Target, a ribonuclease H family protein from Enterococcus faecium (possibly a single domain of it): MIVWLCTDASFREKSHVCGIGCQVLVGGKQYQWSTYEKDVYTSQQAETLALYYGIKRVMNEFGAKDTVLVIKSDNNSLVWRINELIDDVDLPLTNLEQRIILMMRKFKMCGLAWHARENNRCADNLARQGIQKYFKDQNKKRA

Starting nanobody, numbered sequentially along the chain: EVQLVESGGGLVQAGGSLRLSCVASGITISNDVMAWYRQPPGNERDWVATIAGDESRYADSVKGRFTVSRDNAKNTLYLQMNSLEPEDTATYYCWDFRRRIWGQGTLVTVSS

Computed backbone of the complex, before any changes:
Amino acid sequence: MIVWLCTDASFREKSHVCGIGCQVLVGGKQYQWSTYEKDVYTSQQAETLALYYGIKRVMNEFGAKDTVLVIKSDNNSLVWRINELIDDVDLPLTNLEQRIILMMRKFKMCGLAWHARENNRCADNLARQGIQKYFKDQNKKRA
Amino acid sequence: EVQLVESGGGLVQAGGSLRLSCVASGITISNDVMAWYRQPPGNERDWVATIAGDESRYADSVKGRFTVSRDNAKNTLYLQMNSLEPEDTATYYCWDFRRRIWGQGTLVTVSS
Repeated sequence: MIVWLCTDASFREKSHVCGIGCQVLVGGKQYQWSTYEKDVYTSQQAETLALYYGIKRVMNEFGAKDTVLVIKSDNNSLVWRINELIDDVDLPLTNLEQRIILMMRKFKMCGLAWHARENNRCADNLARQGIQKYFKDQNKKRA
Repeated sequence: EVQLVESGGGLVQAGGSLRLSCVASGITISNDVMAWYRQPPGNERDWVATIAGDESRYADSVKGRFTVSRDNAKNTLYLQMNSLEPEDTATYYCWDFRRRIWGQGTLVTVSS
């Protein structure tokens, strides 16, 4: 099957949190996921987390073996970095980057490419919703 | 030698049409995810369209005007461009996701 994935992150520097948005299209159906992650300190870390969660969610929902996964991100630095790591097995990488590469290799075919921000609006909105979920959860805890 | 070679670019009036071709040699692209990108003068490469299997997706700026397709027997990727606008002026590149290789590009100039 063909799975189309777009990812984005919304980073809140002061709160050390990011929202994560994933839009997936498969078989004429759309799937949308939104969450947040704490202990995030850079915009690049946030975008890498969004990619990780997007791929992991696709793998869990649809499997990898018979899946062609096409991934788009509007973060040019992330796209370039991940593709560089795929091509050069000797480059040092983080644990998160290694998990991404290992998952990508499990798919029948998997590709990551850049697209302009205006083509990524759904994933961006989902990432912003992830931040809203964080603040809602913080209000409930009152810790 | 593995390469992708684009052709079919040229000068066209606004509202006109062109069909671009990308011929692969040294590799078979029949099962690959393939894309078209374009680089306007003085700008970065920008995504246009992607084809995977018999499914395709398009940038919002070209939806309804451009169609990506391929002929596996000819090992060729196509981009049909209709209702061309001056903003479509760019060098057009094909891209193979599996091998992460670009073609040399073909220039499209759309005059007003």

All structures and effects here are computed, not measured, and come from comparing predicted interfaces.

## Variant 1: V33I and R57Q

In the starting binder, V33 of CDR1 packs against target V70 and M109, and R57 of CDR2 lies against target W4 and L25. With both substitutions the modelled interaction gets stronger, and this variant becomes the reference. I33 additionally reaches target V68, while Q57 keeps W4 and hydrogen-bonds to target K72. Fuller hydrophobic packing and a neutral partner for the lysine could each contribute.

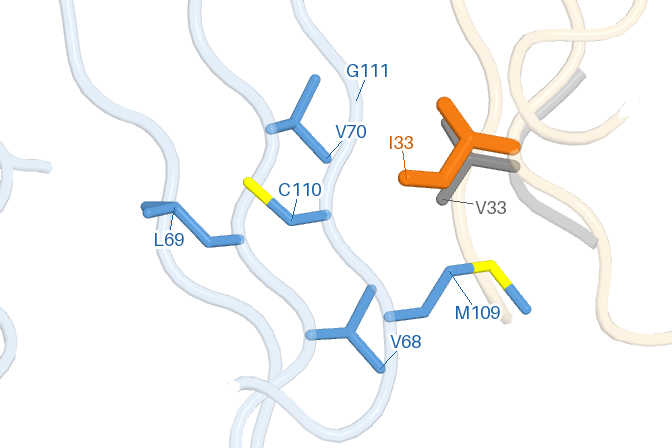
V33I beside target V68, V70 and M109, with the old side chain gray, the new one orange and target residues blue. Here and below, any dashes link polar atoms that lie close in one sampled model; the description keeps to bonds found in a majority of the models.

## Variant 2: D32L and R100N

Binder D32 only grazes target M109, whereas R100 in CDR3 rests on target N83 and forms a salt bridge with D87. The calculation strongly disfavors the pair. L32 remains peripheral, and N100 merely brushes target W80. Losing hold of the helical N83/D87 patch is the likelier cause, although neither substitution is isolated.

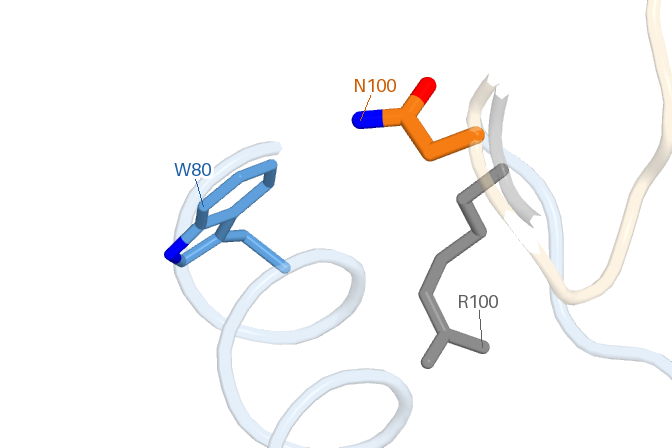
R100N near target W80, with the old binder laid onto the new pose.

## Variant 3: A52G

The methyl of binder A52, in CDR2, sits against target W4. Removing it gives a much poorer predicted binder. G52 hardly reaches target I2 or W4, and binder Q57 loses its hydrogen bond to K72. The methyl probably helps seat the loop on the sheet, and glycine may also loosen the backbone.

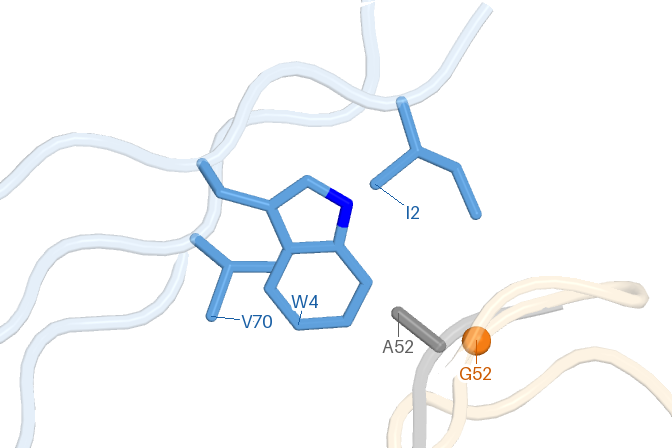
A52G with target I2, W4 and V70.

## Variant 4: T50M and A52L

Binder T50 and A52 both touch target W4. When both are enlarged, the modelled interface deteriorates. M50 adds target V70, but L52 trades W4 for I2 and V68, while binder I33 loses V68 and binder E55 stops packing on W4. The leucine may be displacing its neighbors.

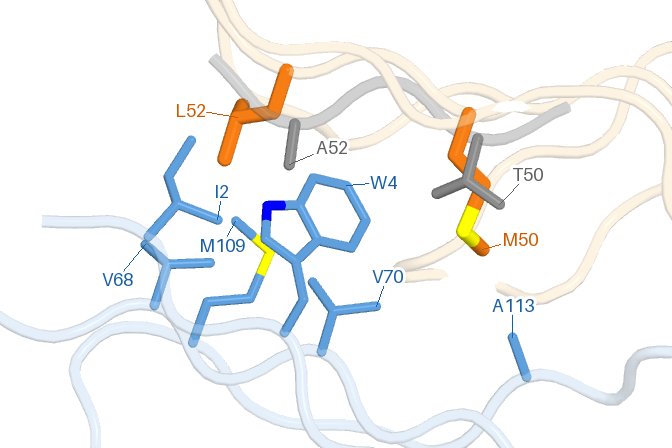
T50M and A52L among target I2, W4, V68 and V70.

## Variant 5: D32M and T50R

Here the substitutions replace binder D32, at the fringe of target M109, and T50, on target W4. They are computed to be highly unfavorable. No reliable pose emerges, so contacts cannot explain the result, though an arginine would plausibly be unwelcome between hydrophobic side chains and target K72.

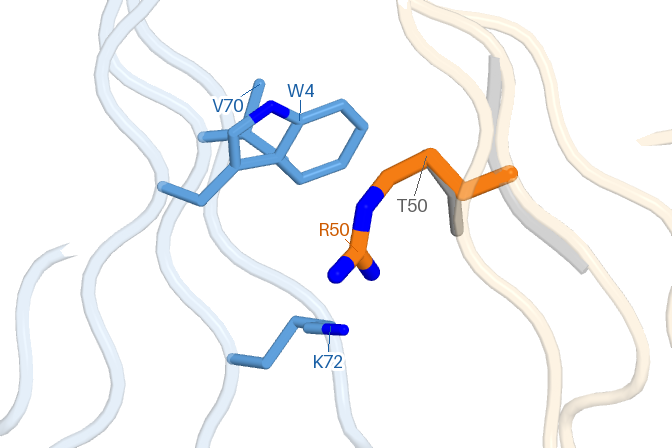
T50R near target W4, V70 and K72, with the variant laid onto the earlier design's pose.

## Variant 6: I33L and A52W

Binder I33 spans target V68, V70 and M109, and A52 contacts W4. The modelled interaction becomes far weaker. L33 retains only V70, as W52 takes over V68 and M109. Hydrogen bonds from binder Y37 to the target W114 backbone and from binder E55 to W4 disappear, suggesting that the bulky indole shifts the whole binder.

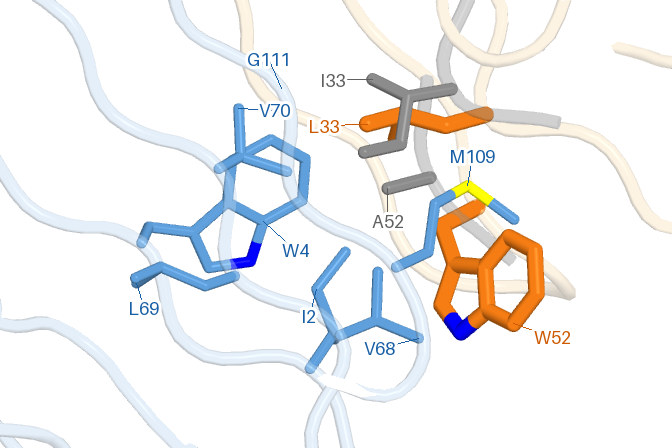
I33L and A52W with target I2, W4, V68, V70 and M109.

## Variant 7: I33V and Q57Y

This pair shortens binder I33, on target V68, V70 and M109, and replaces Q57, which touches target W4 and hydrogen-bonds to K72. The result is a much poorer predicted binder, with no dependable pose. Since the starting design accommodates V33, suspicion falls mainly on the tyrosine.

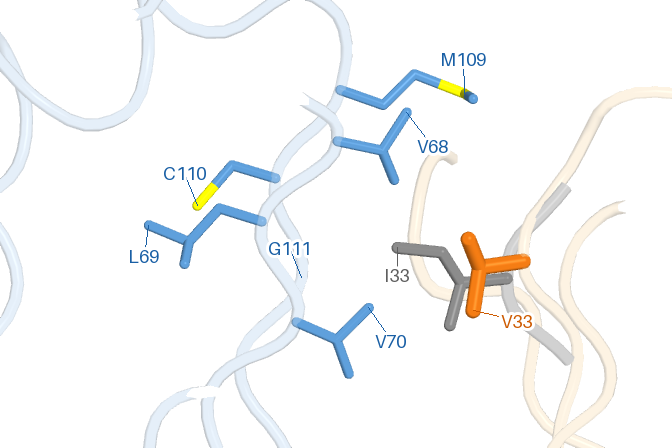
I33V beside target V68, V70 and M109.

## Variant 8: G53N and A59V

Binder G53 and A59 make only glancing contact, with target I2 and N119 respectively. The calculation disfavors this variant. N53 does pack against I2, but N119 loses its packing with binder W47 and its hydrogen bond to the binder D60 backbone. Those framework contacts may be worth more than the gain.

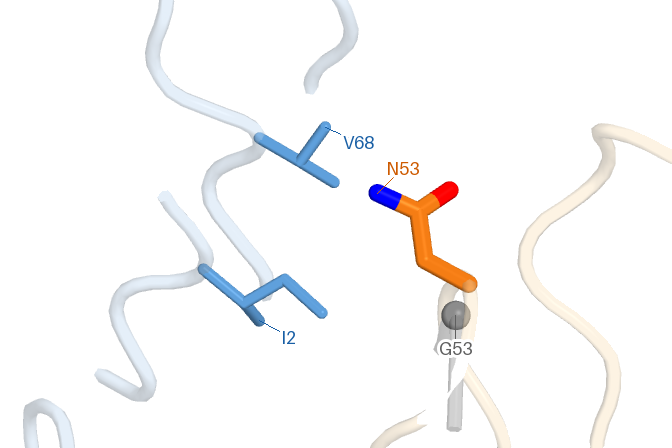
G53N near target I2 and V68.

## Variant 9: R100Y

Binder R100 lies along target N83 and D87, pairing with the latter's charge. With tyrosine, the modelled interaction gets weaker. Y100 keeps N83 but loses D87 altogether, perhaps because a rigid ring cannot follow the helix as a flexible chain does.

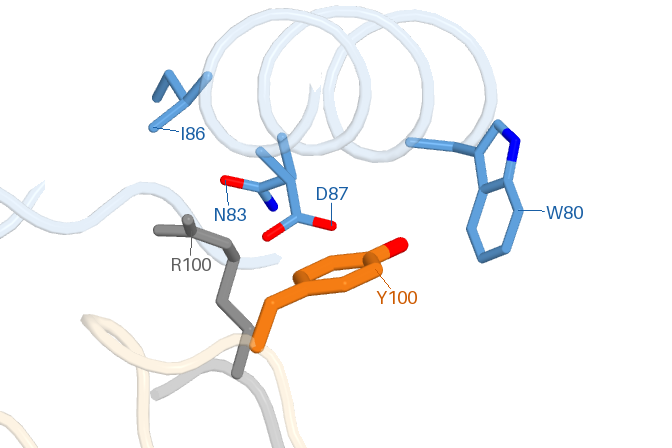
R100Y with target W80, N83, I86 and D87.

## Variant 10: E55M and A59T

Binder E55 packs against target I2 and W4 and hydrogen-bonds to W4, while A59 skims target N119. The modelled interface deteriorates sharply, and the binder cannot be placed with confidence. Methionine cannot reproduce the carboxylate's hydrogen bond, but this pair alone does not identify the cause.

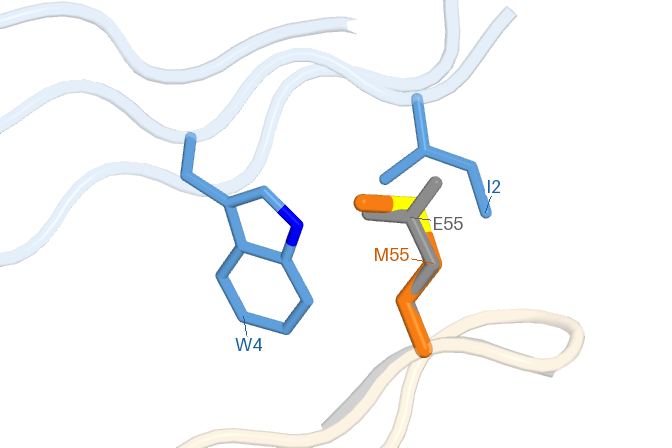
E55M near target I2 and W4, with the variant laid onto the earlier design's pose.

## Variant 11: A59T

Now binder A59, at the edge of target N119, is substituted alone. The modelled interaction is essentially unchanged, and the reference stays. T59 hydrogen-bonds to N119, possibly gaining little over bonds to water. Its tolerance points to E55M as the main problem in variant 10.

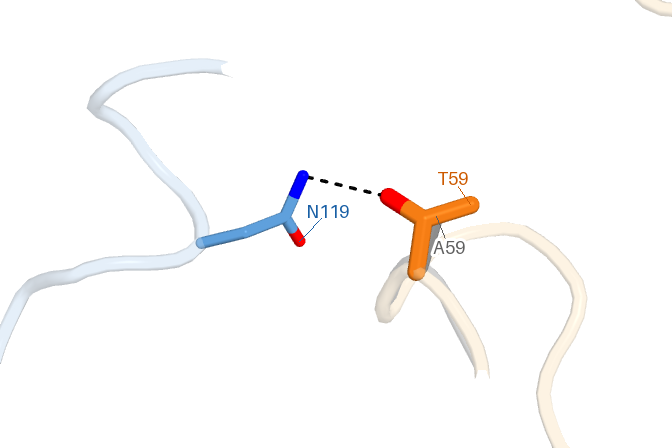
A59T beside target N119.

## Variant 12: D54T

Binder D54, in CDR2, scarcely contacts target I2. The calculation is indifferent to threonine, which is not carried forward. T54 is equally remote, so the charge here seems to matter little.

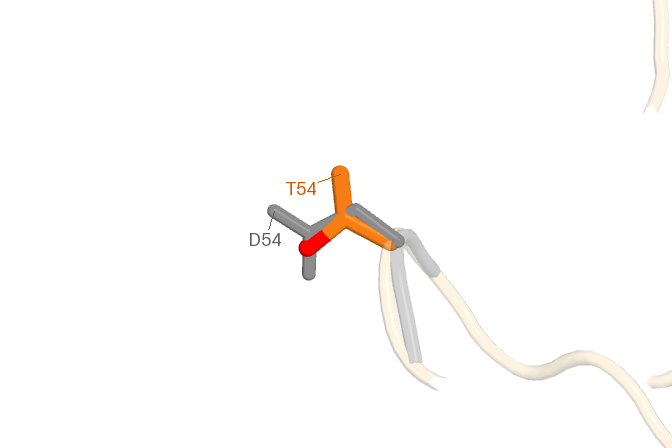
D54T, with no target residue close enough to be drawn.

## Variant 13: T50I

Binder T50 packs only against target W4. With isoleucine the modelled interface improves, making this the new reference. I50 touches target W4, V70 and K72, and packing is added between binder I33 and target C110, and binder Y37 and target W114. Isoleucine keeps threonine's branched shape and probably fills this largely hydrophobic space better.

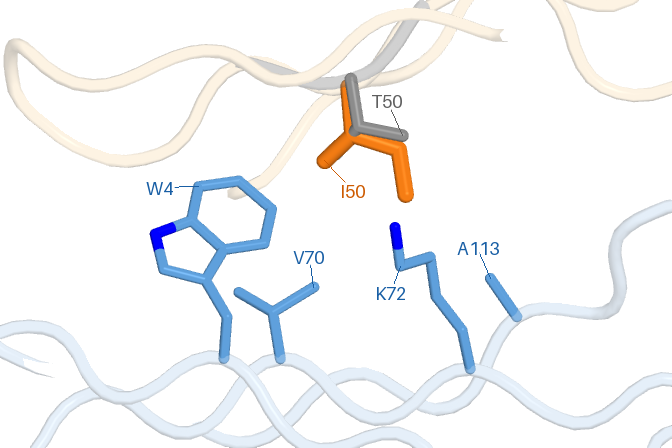
T50I among target W4, V70, K72 and A113.

## Variant 14: D32L and I50W

Binder D32 is marginal to target M109, while I50 sits among target W4, V70 and K72. Their replacement is computed to be unfavorable. L32 finds no stable partner. W50 reaches target A113, but binder I33 loses V68, V70 and M109, as though the indole props the surfaces apart.

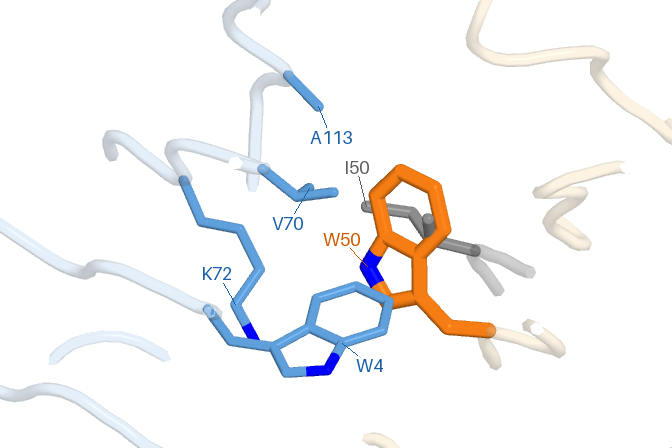
I50W with target W4, V70, K72 and A113.

## Variant 15: S56A

Binder S56 just brushes target W4. Alanine leaves the modelled interface about the same, so the reference keeps serine. A56 makes the same faint contact, suggesting that the hydroxyl contributes little.

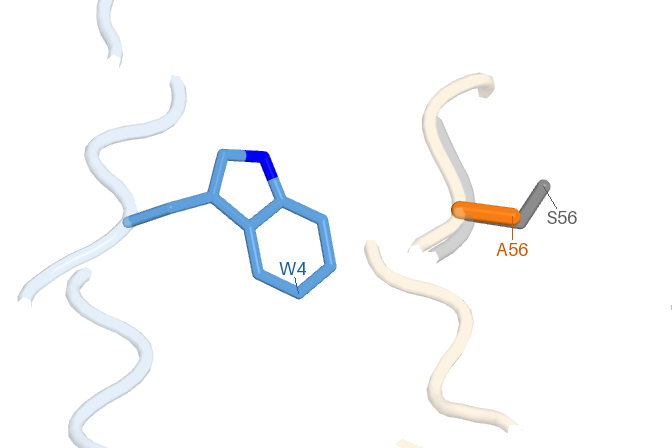
S56A near target W4.

## Variant 16: F97I and R100L

In CDR3, binder F97 covers target G111, L112 and A113, and R100 contacts target N83, I86 and D87, with a salt bridge to the last. This variant is a better predicted binder and becomes the reference. I97 touches only G111, but binder W95 now meets A113 and binder R98 meets target M109. L100 still packs on N83 and D87, so the salt bridge is dispensable in this combination. Smaller side chains may let the loop settle closer, though the credit cannot be divided.

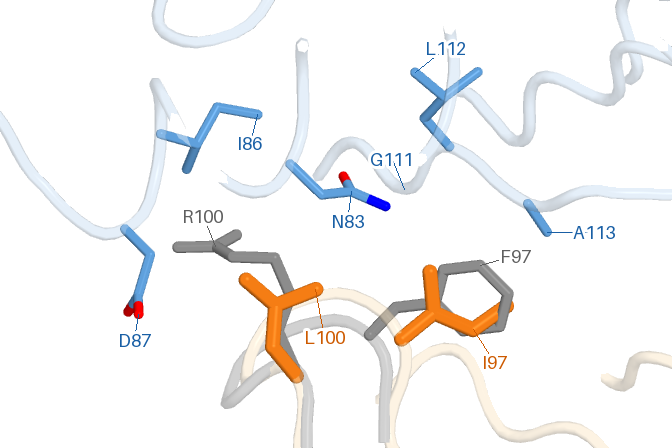
F97I and R100L with target N83, I86, D87, G111, L112 and A113.

## Variant 17: N31L

Binder N31, in CDR1, barely reaches target M109. Leucine makes the modelled interaction much weaker. L31 gains no packing, while binder R98 loses M109 and L100 loses target D87. An indirect effect on loop positioning is possible, but the contacts do not explain so large a drop.

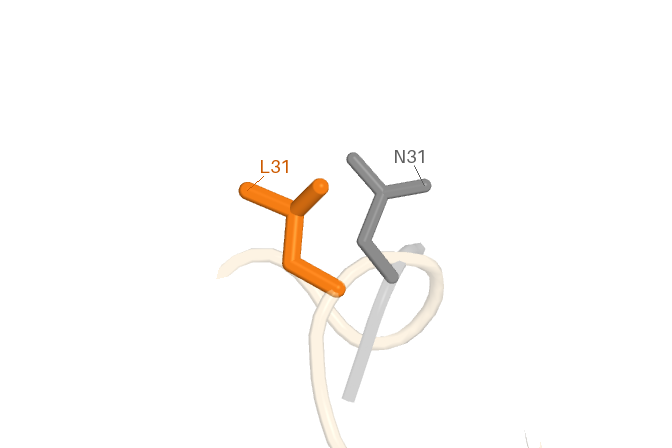
N31L, with the old binder laid onto the new pose and no target residue close enough to be drawn.

## Variant 18: Q57R and R98K

Binder Q57 touches target W4 and hydrogen-bonds to K72, and R98 leans on target M109. The pair is heavily disfavored by the calculation. R57 keeps W4 but brings a positive charge close to K72, and K98 leaves M109, only grazing target D87. Repulsion and lost packing could both be responsible.

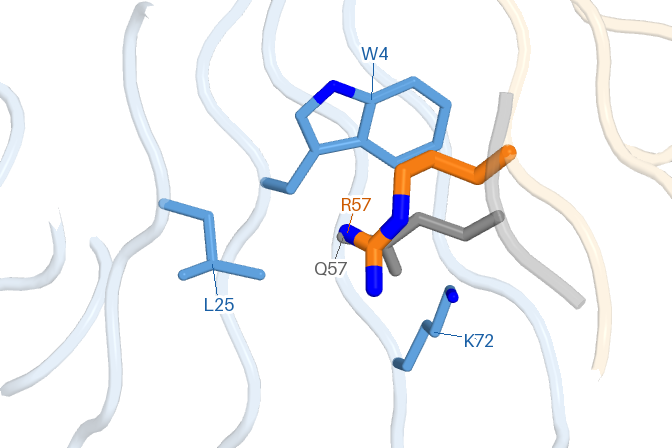
Q57R with target W4, L25 and K72.

## What the predictions favor

The best design is variant 16, which carries V33I, T50I, R57Q, F97I and R100L. It has a confidently modelled interface and is a far better predicted binder than the start.

Final sequence: EVQLVESGGGLVQAGGSLRLSCVASGITISNDIMAWYRQPPGNERDWVAIIAGDESQYADSVKGRFTVSRDNAKNTLYLQMNSLEPEDTATYYCWDIRRLIWGQGTLVTVSS

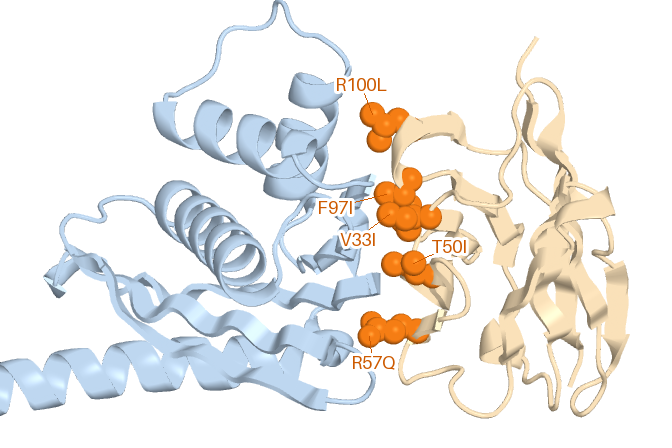
The final complex, with the target pale blue, the binder pale orange and side chains that differ from the start as orange spheres.

The predictions favor medium-sized aliphatic side chains on the target's exposed sheet: binder I33 over target V68, V70 and M109, and binder I50 among target W4, V70 and K72. Around target W4, they favor a small alanine at binder position 52, a hydrogen-bonding glutamate at 55, and a neutral glutamine at 57 that can also bond to K72.

In CDR3, the favored combination is I97 and L100, with position 100 touching both target N83 and D87, and R98 lying on target M109. Binder framework residues Y37, W47 and D60 hold the target's W114 to R121 stretch and appear worth preserving. Binder positions 54, 56 and 59 tolerate the modest substitutions tried.

The calculations argue against glycine at binder position 52 and leucine at 31. Less certainly, because they appear only in paired substitutions, they also argue against bulky residues at 50 or 52, positive charge near target K72, and loss of the hydrogen bond from binder E55.